Student: The target is acyl carrier protein from Lactobacillales: MTKSEIFNKIKATLVESLDVDPETITESTNIVDDLQADSISIMEFTLALEDEFGIEISDEDAEHILTIGQVSDYISQKIA

The starting minibinder is: SPEEELDREMKRVGAVIFGLIAEASRSRDPVPIYREAAAFIEEQMRENRARPPGGRARRARFPSLLEAKVRRLLAAAQ

Structure prediction before any mutation:
């Protein structure tokens, strides 16, 4: 799976979980600061990513994933 | 408000499930604990379907995604 394909799937998941405009999302977008996501929305997004990509994201790893680009890099590493 | 009440309910459900997952991670026999978690989330989903929806409900996927996580953990433990 290419990095572009991963990014597009992450963006689709984010729109579904947070109901945001996908055209405003870039790799530098901060999920908390730029999208004002609350804790339940972040948990739903995280669970949705786990389901979509077939991975388990630990609480420790989740603390270091703040931007969409960081999520993409993390997922790329996990599924490689 | 109805939105605040739903948010509180989803936080409660999440706290129960993640608490059971943490308990299972410390257990010599995690299967019954994951099975308890699966039963709990299944009951919560039944209750949610019985409620009349007020249009597009925020966090509609949260319980089903929690169930999917518990099912994956249970399968891995068996």
């Amino acid at each position: 799976m290419t990095k572009s394909e991963i990014f597009n799937k992450i963006k689709a998941t984010l729109v579904e979980s947070l109901d945001v405009d996908p055209e405003t999302i870039t790799e530098s977008t901060n999920i908390v600061d730029d999208l004002q996501a609350d804790s339940i929305s972040i948990m739903e997004f995280t669970l949705a990513l786990e389901d979509e990509f077939g991975i388990e994201i630990s609480d420790e790893d989740a603390e270091h994933i703040l931007t969409i680009g960081q999520v993409s890099d993390y997922i790329s590493q996990k599924i490689a | 408000s109805p939105e605040e009440e739903l948010d509180r309910e989803m936080k409660r459900v999440g706290a129960v499930i993640f608490g059971l997952i943490a308990e299972a991670s410390r257990s010599r026999d995690p299967v019954p604990i994951y099975r308890e978690a699966a039963a709990f989330i299944e009951e919560q989903m039944r209750e949610n379907r019985a409620r009349p929806p007020g249009g597009r409900a925020r966090r509609a996927r949260f319980p089903s995604l929690l169930e999917a996580k518990v099912r994956r953990l249970l399968a891995a433990a068996q």

Tutor: All the structures and binding outcomes here are computed predictions, not measurements.

Student: The first candidate makes the binder edits D7I and S25K. In helix 1, D7 sits near the like-charged target D38, while S25 has no lasting contact. How would binding shift?

Tutor: It would probably strengthen, so this becomes the reference. I7 grazes target I40, and K25 forms a salt bridge with target E56. Removing a repulsion and adding an attraction could each help against this acidic surface.

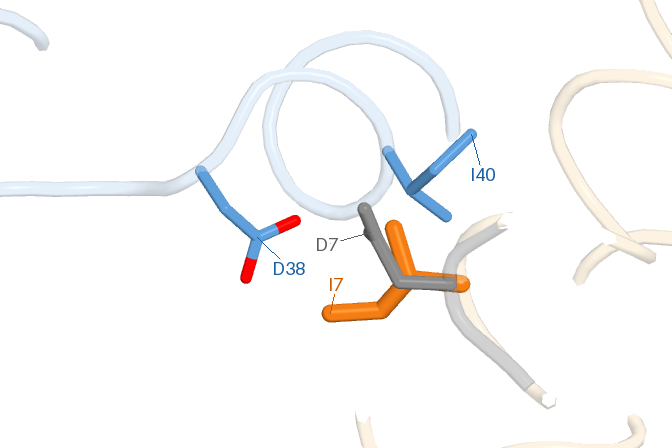
D7I near target D38 and I40, with the old side chain gray, the new one orange and target residues blue. The close-ups each come from a single predicted structure, whose polar contacts are dashed; a bond that most other predictions lack is treated as absent in the text.

Student: Binder K11 rests against target I40, and A68 in helix 3 just reaches target D51. Say what K11T with A68E does to the interaction.

Tutor: It is predicted to loosen it greatly, and no reliable bound arrangement emerges. Threonine may cover I40 poorly, or glutamate may be repelled by D51. Neither edit is kept.

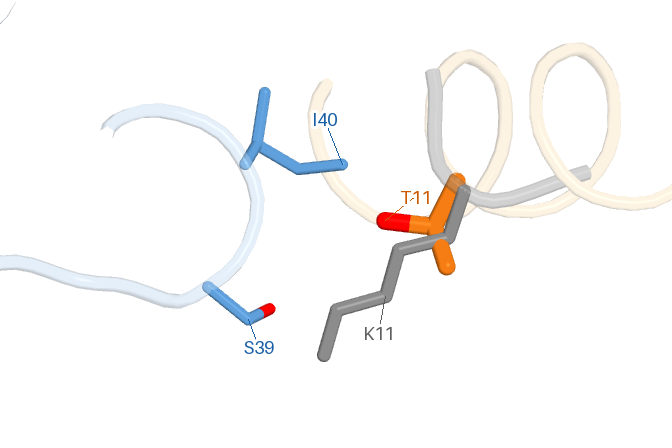
K11T overlaid on the earlier design's pose, with target S39 and I40.

Student: In helix 3, R61 pairs with target E16 and E44, and L65 lies against target E44, L47 and A48. Would skipping R61N with L65F mean missing a better binder?

Tutor: No, predicted binding falls sharply, and the binder's placement is uncertain. Asparagine gives up the charge, and a rigid aromatic ring may fit badly where leucine meets the target helix. This pair alone cannot separate those effects.

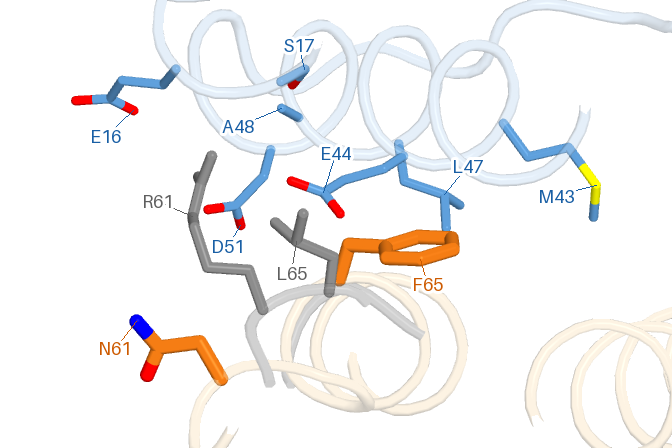
R61N and L65F overlaid on the earlier pose, with target E16, E44, L47 and A48.

Student: Binder M10 and K11 both lean on target I40. In which direction do M10L and K11E push binding?

Tutor: Upward, in the prediction, and both join D7I and S25K in the reference. L10 and E11 still cover I40, and E11 adds a hydrogen bond to target S39. Elsewhere, binder R61 settles against target E44, while binder F18 leaves target M43. The carboxylate plausibly suits the serine, and leucine supplies a less flexible hydrophobic contact, but neither edit can take sole credit.

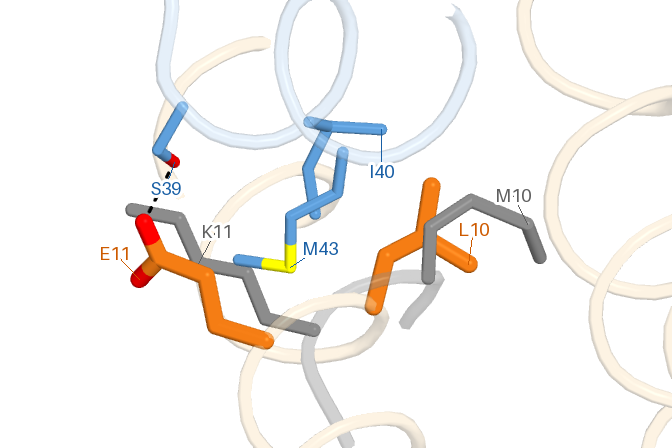
M10L and K11E with target S39, I40 and M43.

Student: Binder I7 now rests on target D38. Binder K69 lies across target L47 and pairs with target E50 and E56. How do I7K and K69A affect recognition?

Tutor: Recognition is expected to suffer badly, with no dependable complex to inspect. Alanine can neither span L47 as lysine does nor pair with the acids, which seems the likelier cause, though I7K may contribute.

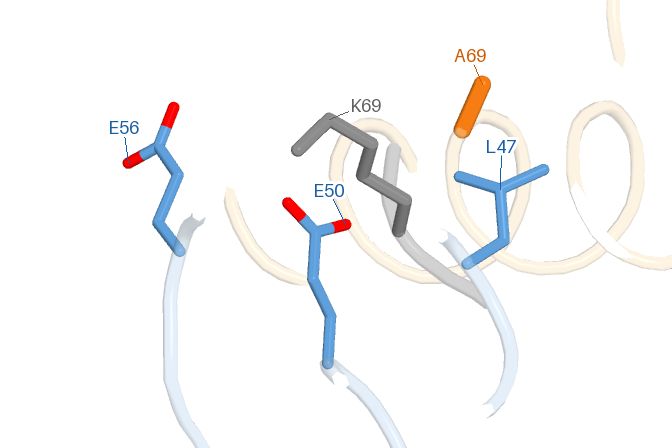
K69A overlaid on the earlier pose, with target L47, E50 and E56.

Student: L10K changes the binder's leucine on target I40, and K69H changes that same bridging lysine. Where does this candidate land relative to the reference?

Tutor: Far below it in predicted binding, and its contacts cannot be trusted. Lysine brings a charge to a hydrophobic contact, while histidine is shorter than lysine and mostly neutral. Either could be costly.

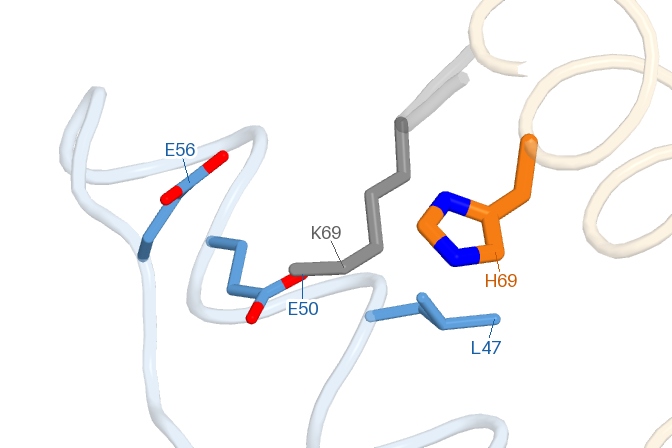
K69H with target L47, E50 and E56.

Student: How would binding shift with L10V and L73Y? Binder L10 covers target I40, and L73 only brushes target E56.

Tutor: It would likely weaken a great deal. V10 still touches I40, Y73 lies against E56 and hydrogen bonds to it, and binder F18 regains target M43. However, binder E11 loses its bond to target S39, and binder R61 and F62 lose their packing against target E44 and I40, respectively. The shorter valine or the bulkier tyrosine may shift how the binder sits, costing more than the new contacts return.

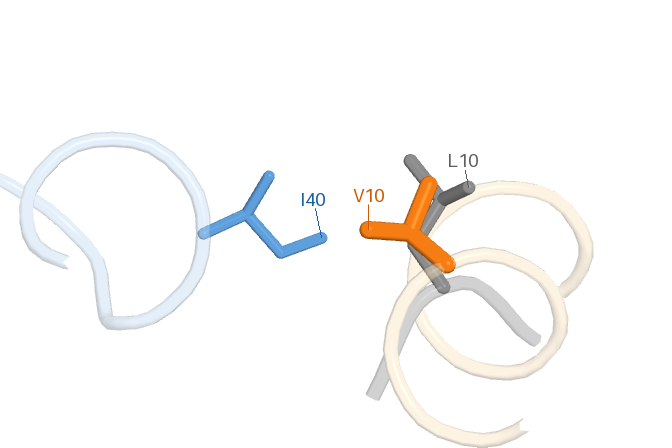
L10V beside target I40.

Student: Binder F62 nestles among target I40, M43, E44 and L47, while L65 touches target E44, L47, A48 and D51. Say what F62R with L65F does.

Tutor: The modelled interaction loosens severely, leaving no credible docking. Arginine probably suits this largely hydrophobic patch poorly, however acidic its surroundings. L65F also appears in an earlier steep loss, so it remains a suspect.

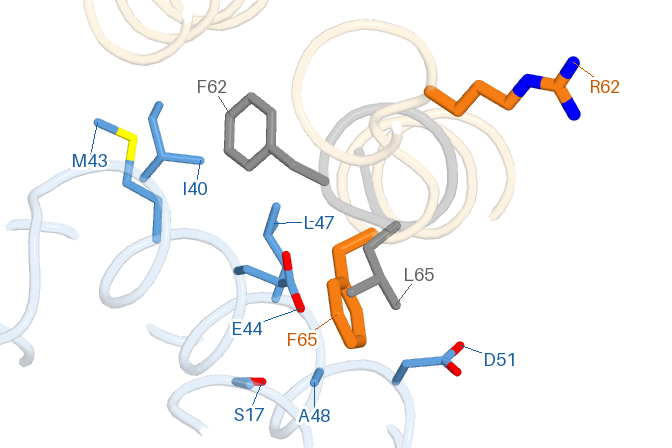
F62R and L65F overlaid on the earlier pose, with target I40, M43, E44, L47, A48 and D51.

Student: R61P replaces the binder's link to target E16 and E44, and L65M replaces that same leucine. Would leaving this pair out cost me a better binder?

Tutor: No, computed binding declines steeply. P61 makes no stable contact, and M65 keeps target E44, L47 and A48 but not D51. Besides removing the salt bridges, proline may distort helix 3 right beside binder F62.

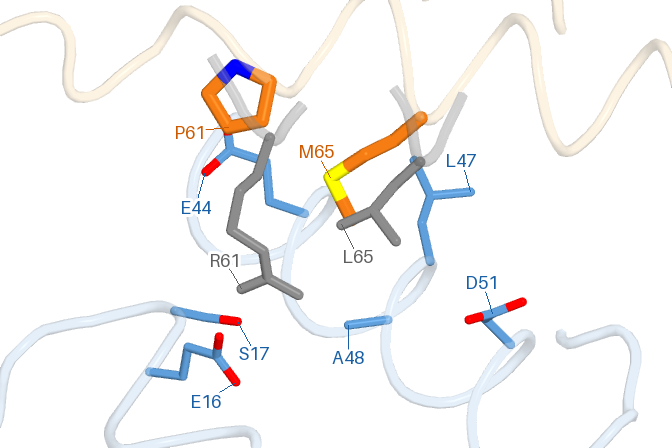
R61P and L65M with target E16, E44, L47, A48 and D51.

Student: Binder K25 pairs with target E56, and R61 with target E16 and E44. Which way do K25R and R61E push binding?

Tutor: Downward, by prediction. R25 loses hold of E56, which pairs with binder R72 instead, and E61 hardly reaches E44. The lost salt bridges, and an acid facing other acids, are plausible causes.

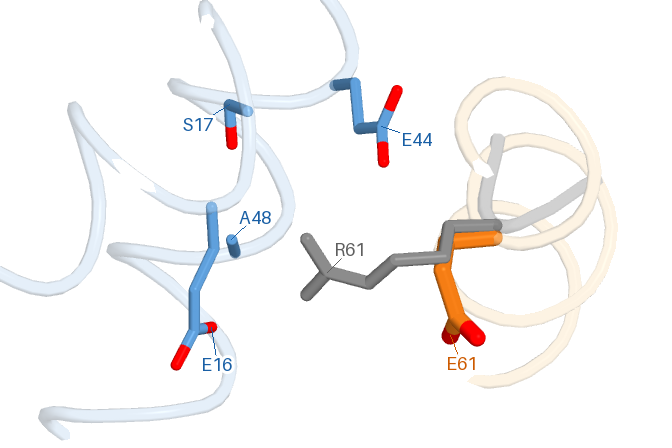
R61E with target E16, S17, E44 and A48.

Student: Help me understand how R61H with R72N affects recognition. Both binder arginines form salt bridges, R61 with those two glutamates and R72 with target D51.

Tutor: Predicted recognition suffers greatly. H61 only skims target E44, and N72 has no persistent partner. Two shorter, largely neutral side chains probably weaken the attraction at two points along helix 3.

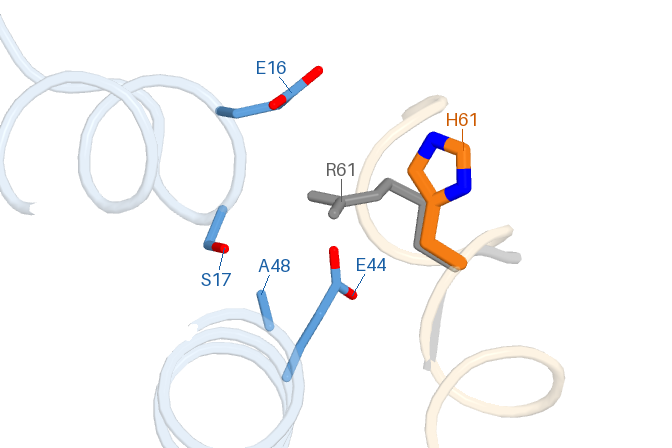
R61H with target E16, S17, E44 and A48.

Student: Where does R61E with F62M land? It changes the same R61 and the binder ring that touches target I40, M43, E44 and L47.

Tutor: Far below the reference, as modelled. E61 faces the like-charged E44, M62 reaches only I40 and M43, and binder E11 loses its bond to target S39. The drop exceeds that of the other R61E candidate, suggesting that the ring's broad coverage matters, although F62M is not tested alone.

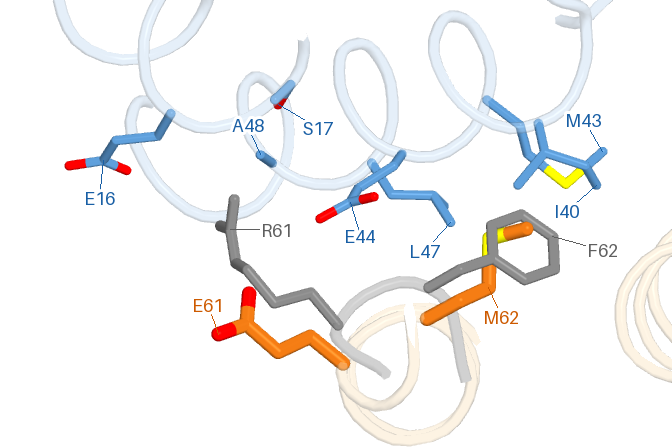
R61E and F62M with target E16, I40, M43, E44 and L47.

Student: Binder R59 pairs with target D38, and R61 with target E16 and E44. How would binding shift with R59K and R61N?

Tutor: It would probably not shift much, so the reference stays. K59 keeps the D38 bridge, rests on target I40 and hydrogen bonds to target S41. N61 still lies against E44, and binder F62 gains a backbone hydrogen bond to that residue. These contacts may offset the lost charge. Since R61N is tolerated here, L65F looks more suspect in their earlier pairing.

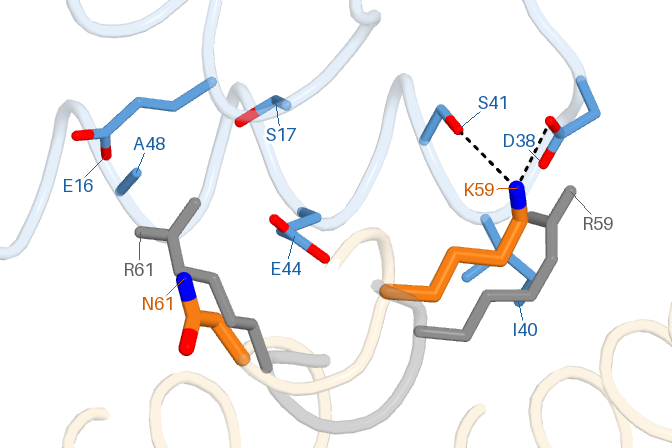
R59K and R61N with target E16, D38, I40, S41 and E44.

Student: Binder I17, in helix 1, has no regular contact with the target. Say what I17V does to the interaction.

Tutor: Nothing notable; the predicted interaction holds, and the edit is not carried forward. V17 also stays clear of the target, though binder R59 gains contact with target I40. Trimming one carbon here seems to matter little.

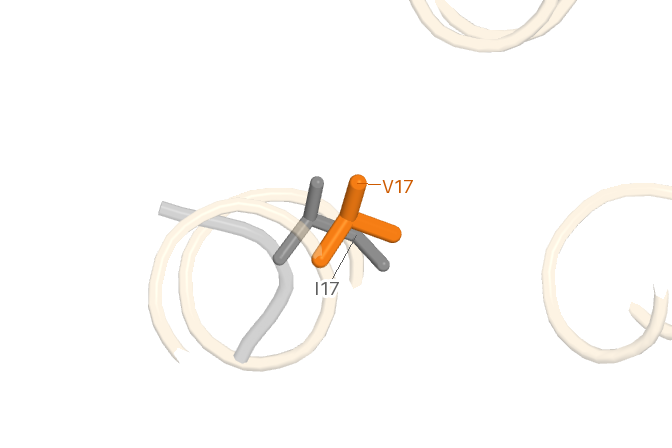
I17V, with no target residue close enough to draw.

Student: Binder A68 lightly touches target D51. Would passing over A68Y mean missing a better binder?

Tutor: No, expected binding drops sharply, with no well-defined complex. As the only edit, A68Y accounts for the loss. A large ring may not fit beside the target helix, though there are no reliable contacts to confirm that.

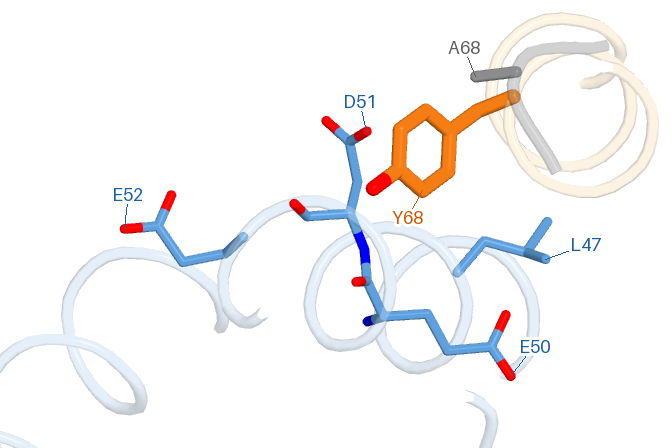
A68Y overlaid on the earlier pose, with target L47, E50, D51 and E52.

Student: Neither I17 nor R71 of the binder holds on to the target. In which direction do I17V and R71E push binding?

Tutor: Nowhere much; predicted binding stays put, and so does the reference. Neither new residue engages the target, although binder R61 loses its bridge to target E44. Charge reversal appears tolerable at a position outside the contact surface.

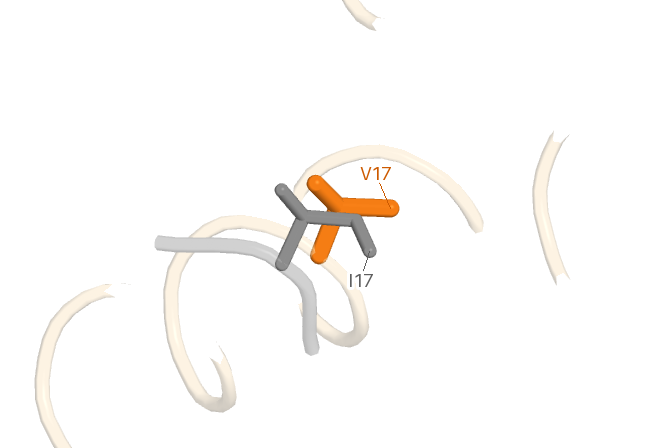
I17V in this paired candidate, with no target residue near enough to show.

Student: Binder E11 hydrogen bonds to target S39 and touches target I40, while K25 pairs with target E56. What do E11D and K25L mean for recognition?

Tutor: Recognition is predicted to suffer. D11 keeps I40 but loses S39, perhaps because it is one carbon shorter, and L25 makes no lasting contact. Binder R72 picks up E56, while binder R61 no longer nestles against target E44. Either lost polar link could explain the decline.

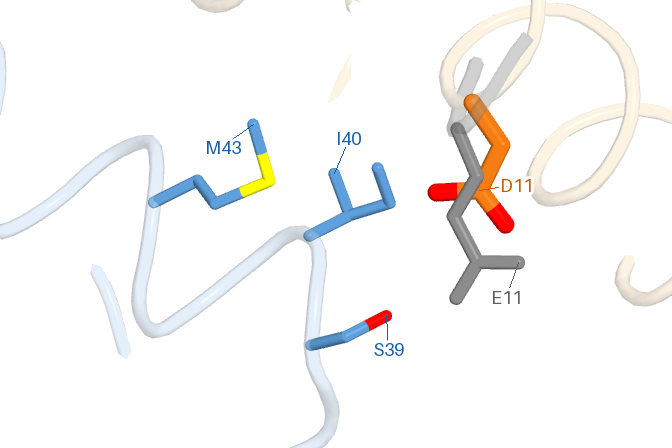
E11D with target S39, I40 and M43.

Student: Binder E5, near the start of helix 1, has no stable target contact. Where does E5P land relative to the reference?

Tutor: Above it in predicted binding, so it becomes the reference. P5 has no stable contact either, so the contacts do not explain the gain. Proline can suit a helix's first turn, and removing an acid might ease long-range repulsion, but both ideas are conjecture.

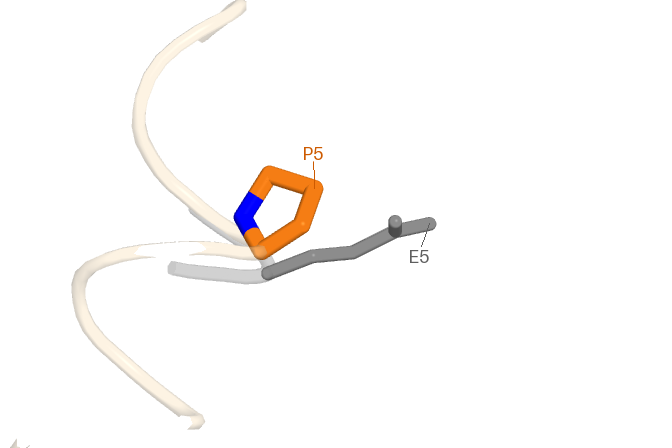
E5P, with no target residue close enough to draw.

Student: Which design is best overall?

Tutor: The one carrying E5P, D7I, M10L, K11E and S25K. It is predicted to bind far better than the start, with a confidently modelled interface: SPEEPLIRELERVGAVIFGLIAEAKRSRDPVPIYREAAAFIEEQMRENRARPPGGRARRARFPSLLEAKVRRLLAAAQ

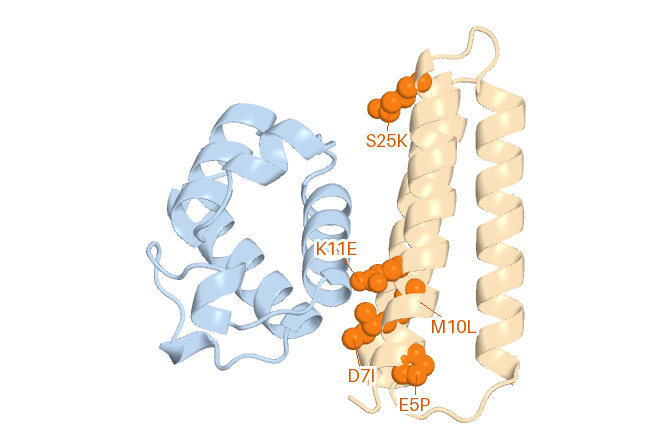
The final complex, with the target pale blue, the binder pale orange and side chains that differ from the start as orange spheres.

Student: What does this target want from a binder?

Tutor: The predictions favor a hydrophobic center bordered by positive charges. In binder helix 3, aromatic F62 and aliphatic L65 and L66 together cover target I40, M43, L47 and A48. Around them, the binder's long basic side chains meet target acids: R58 and R59 at D38, R61 at E16 and E44, K69 at E50 and E56, and R72 at D51. Asparagine at binder position 61 is tolerated alongside lysine at 59.

In helix 1, they favor uncharged I7 beside target D38, L10 on target I40, E11 long enough to reach target S39, K25 near target E56, and proline at position 5.

They disfavor tyrosine at binder position 68. With less certainty, because those edits come in pairs, they also argue against replacing F62 or L65, shortening or charging L10, putting proline or an acid at 61, and removing the charges at 69 and 72.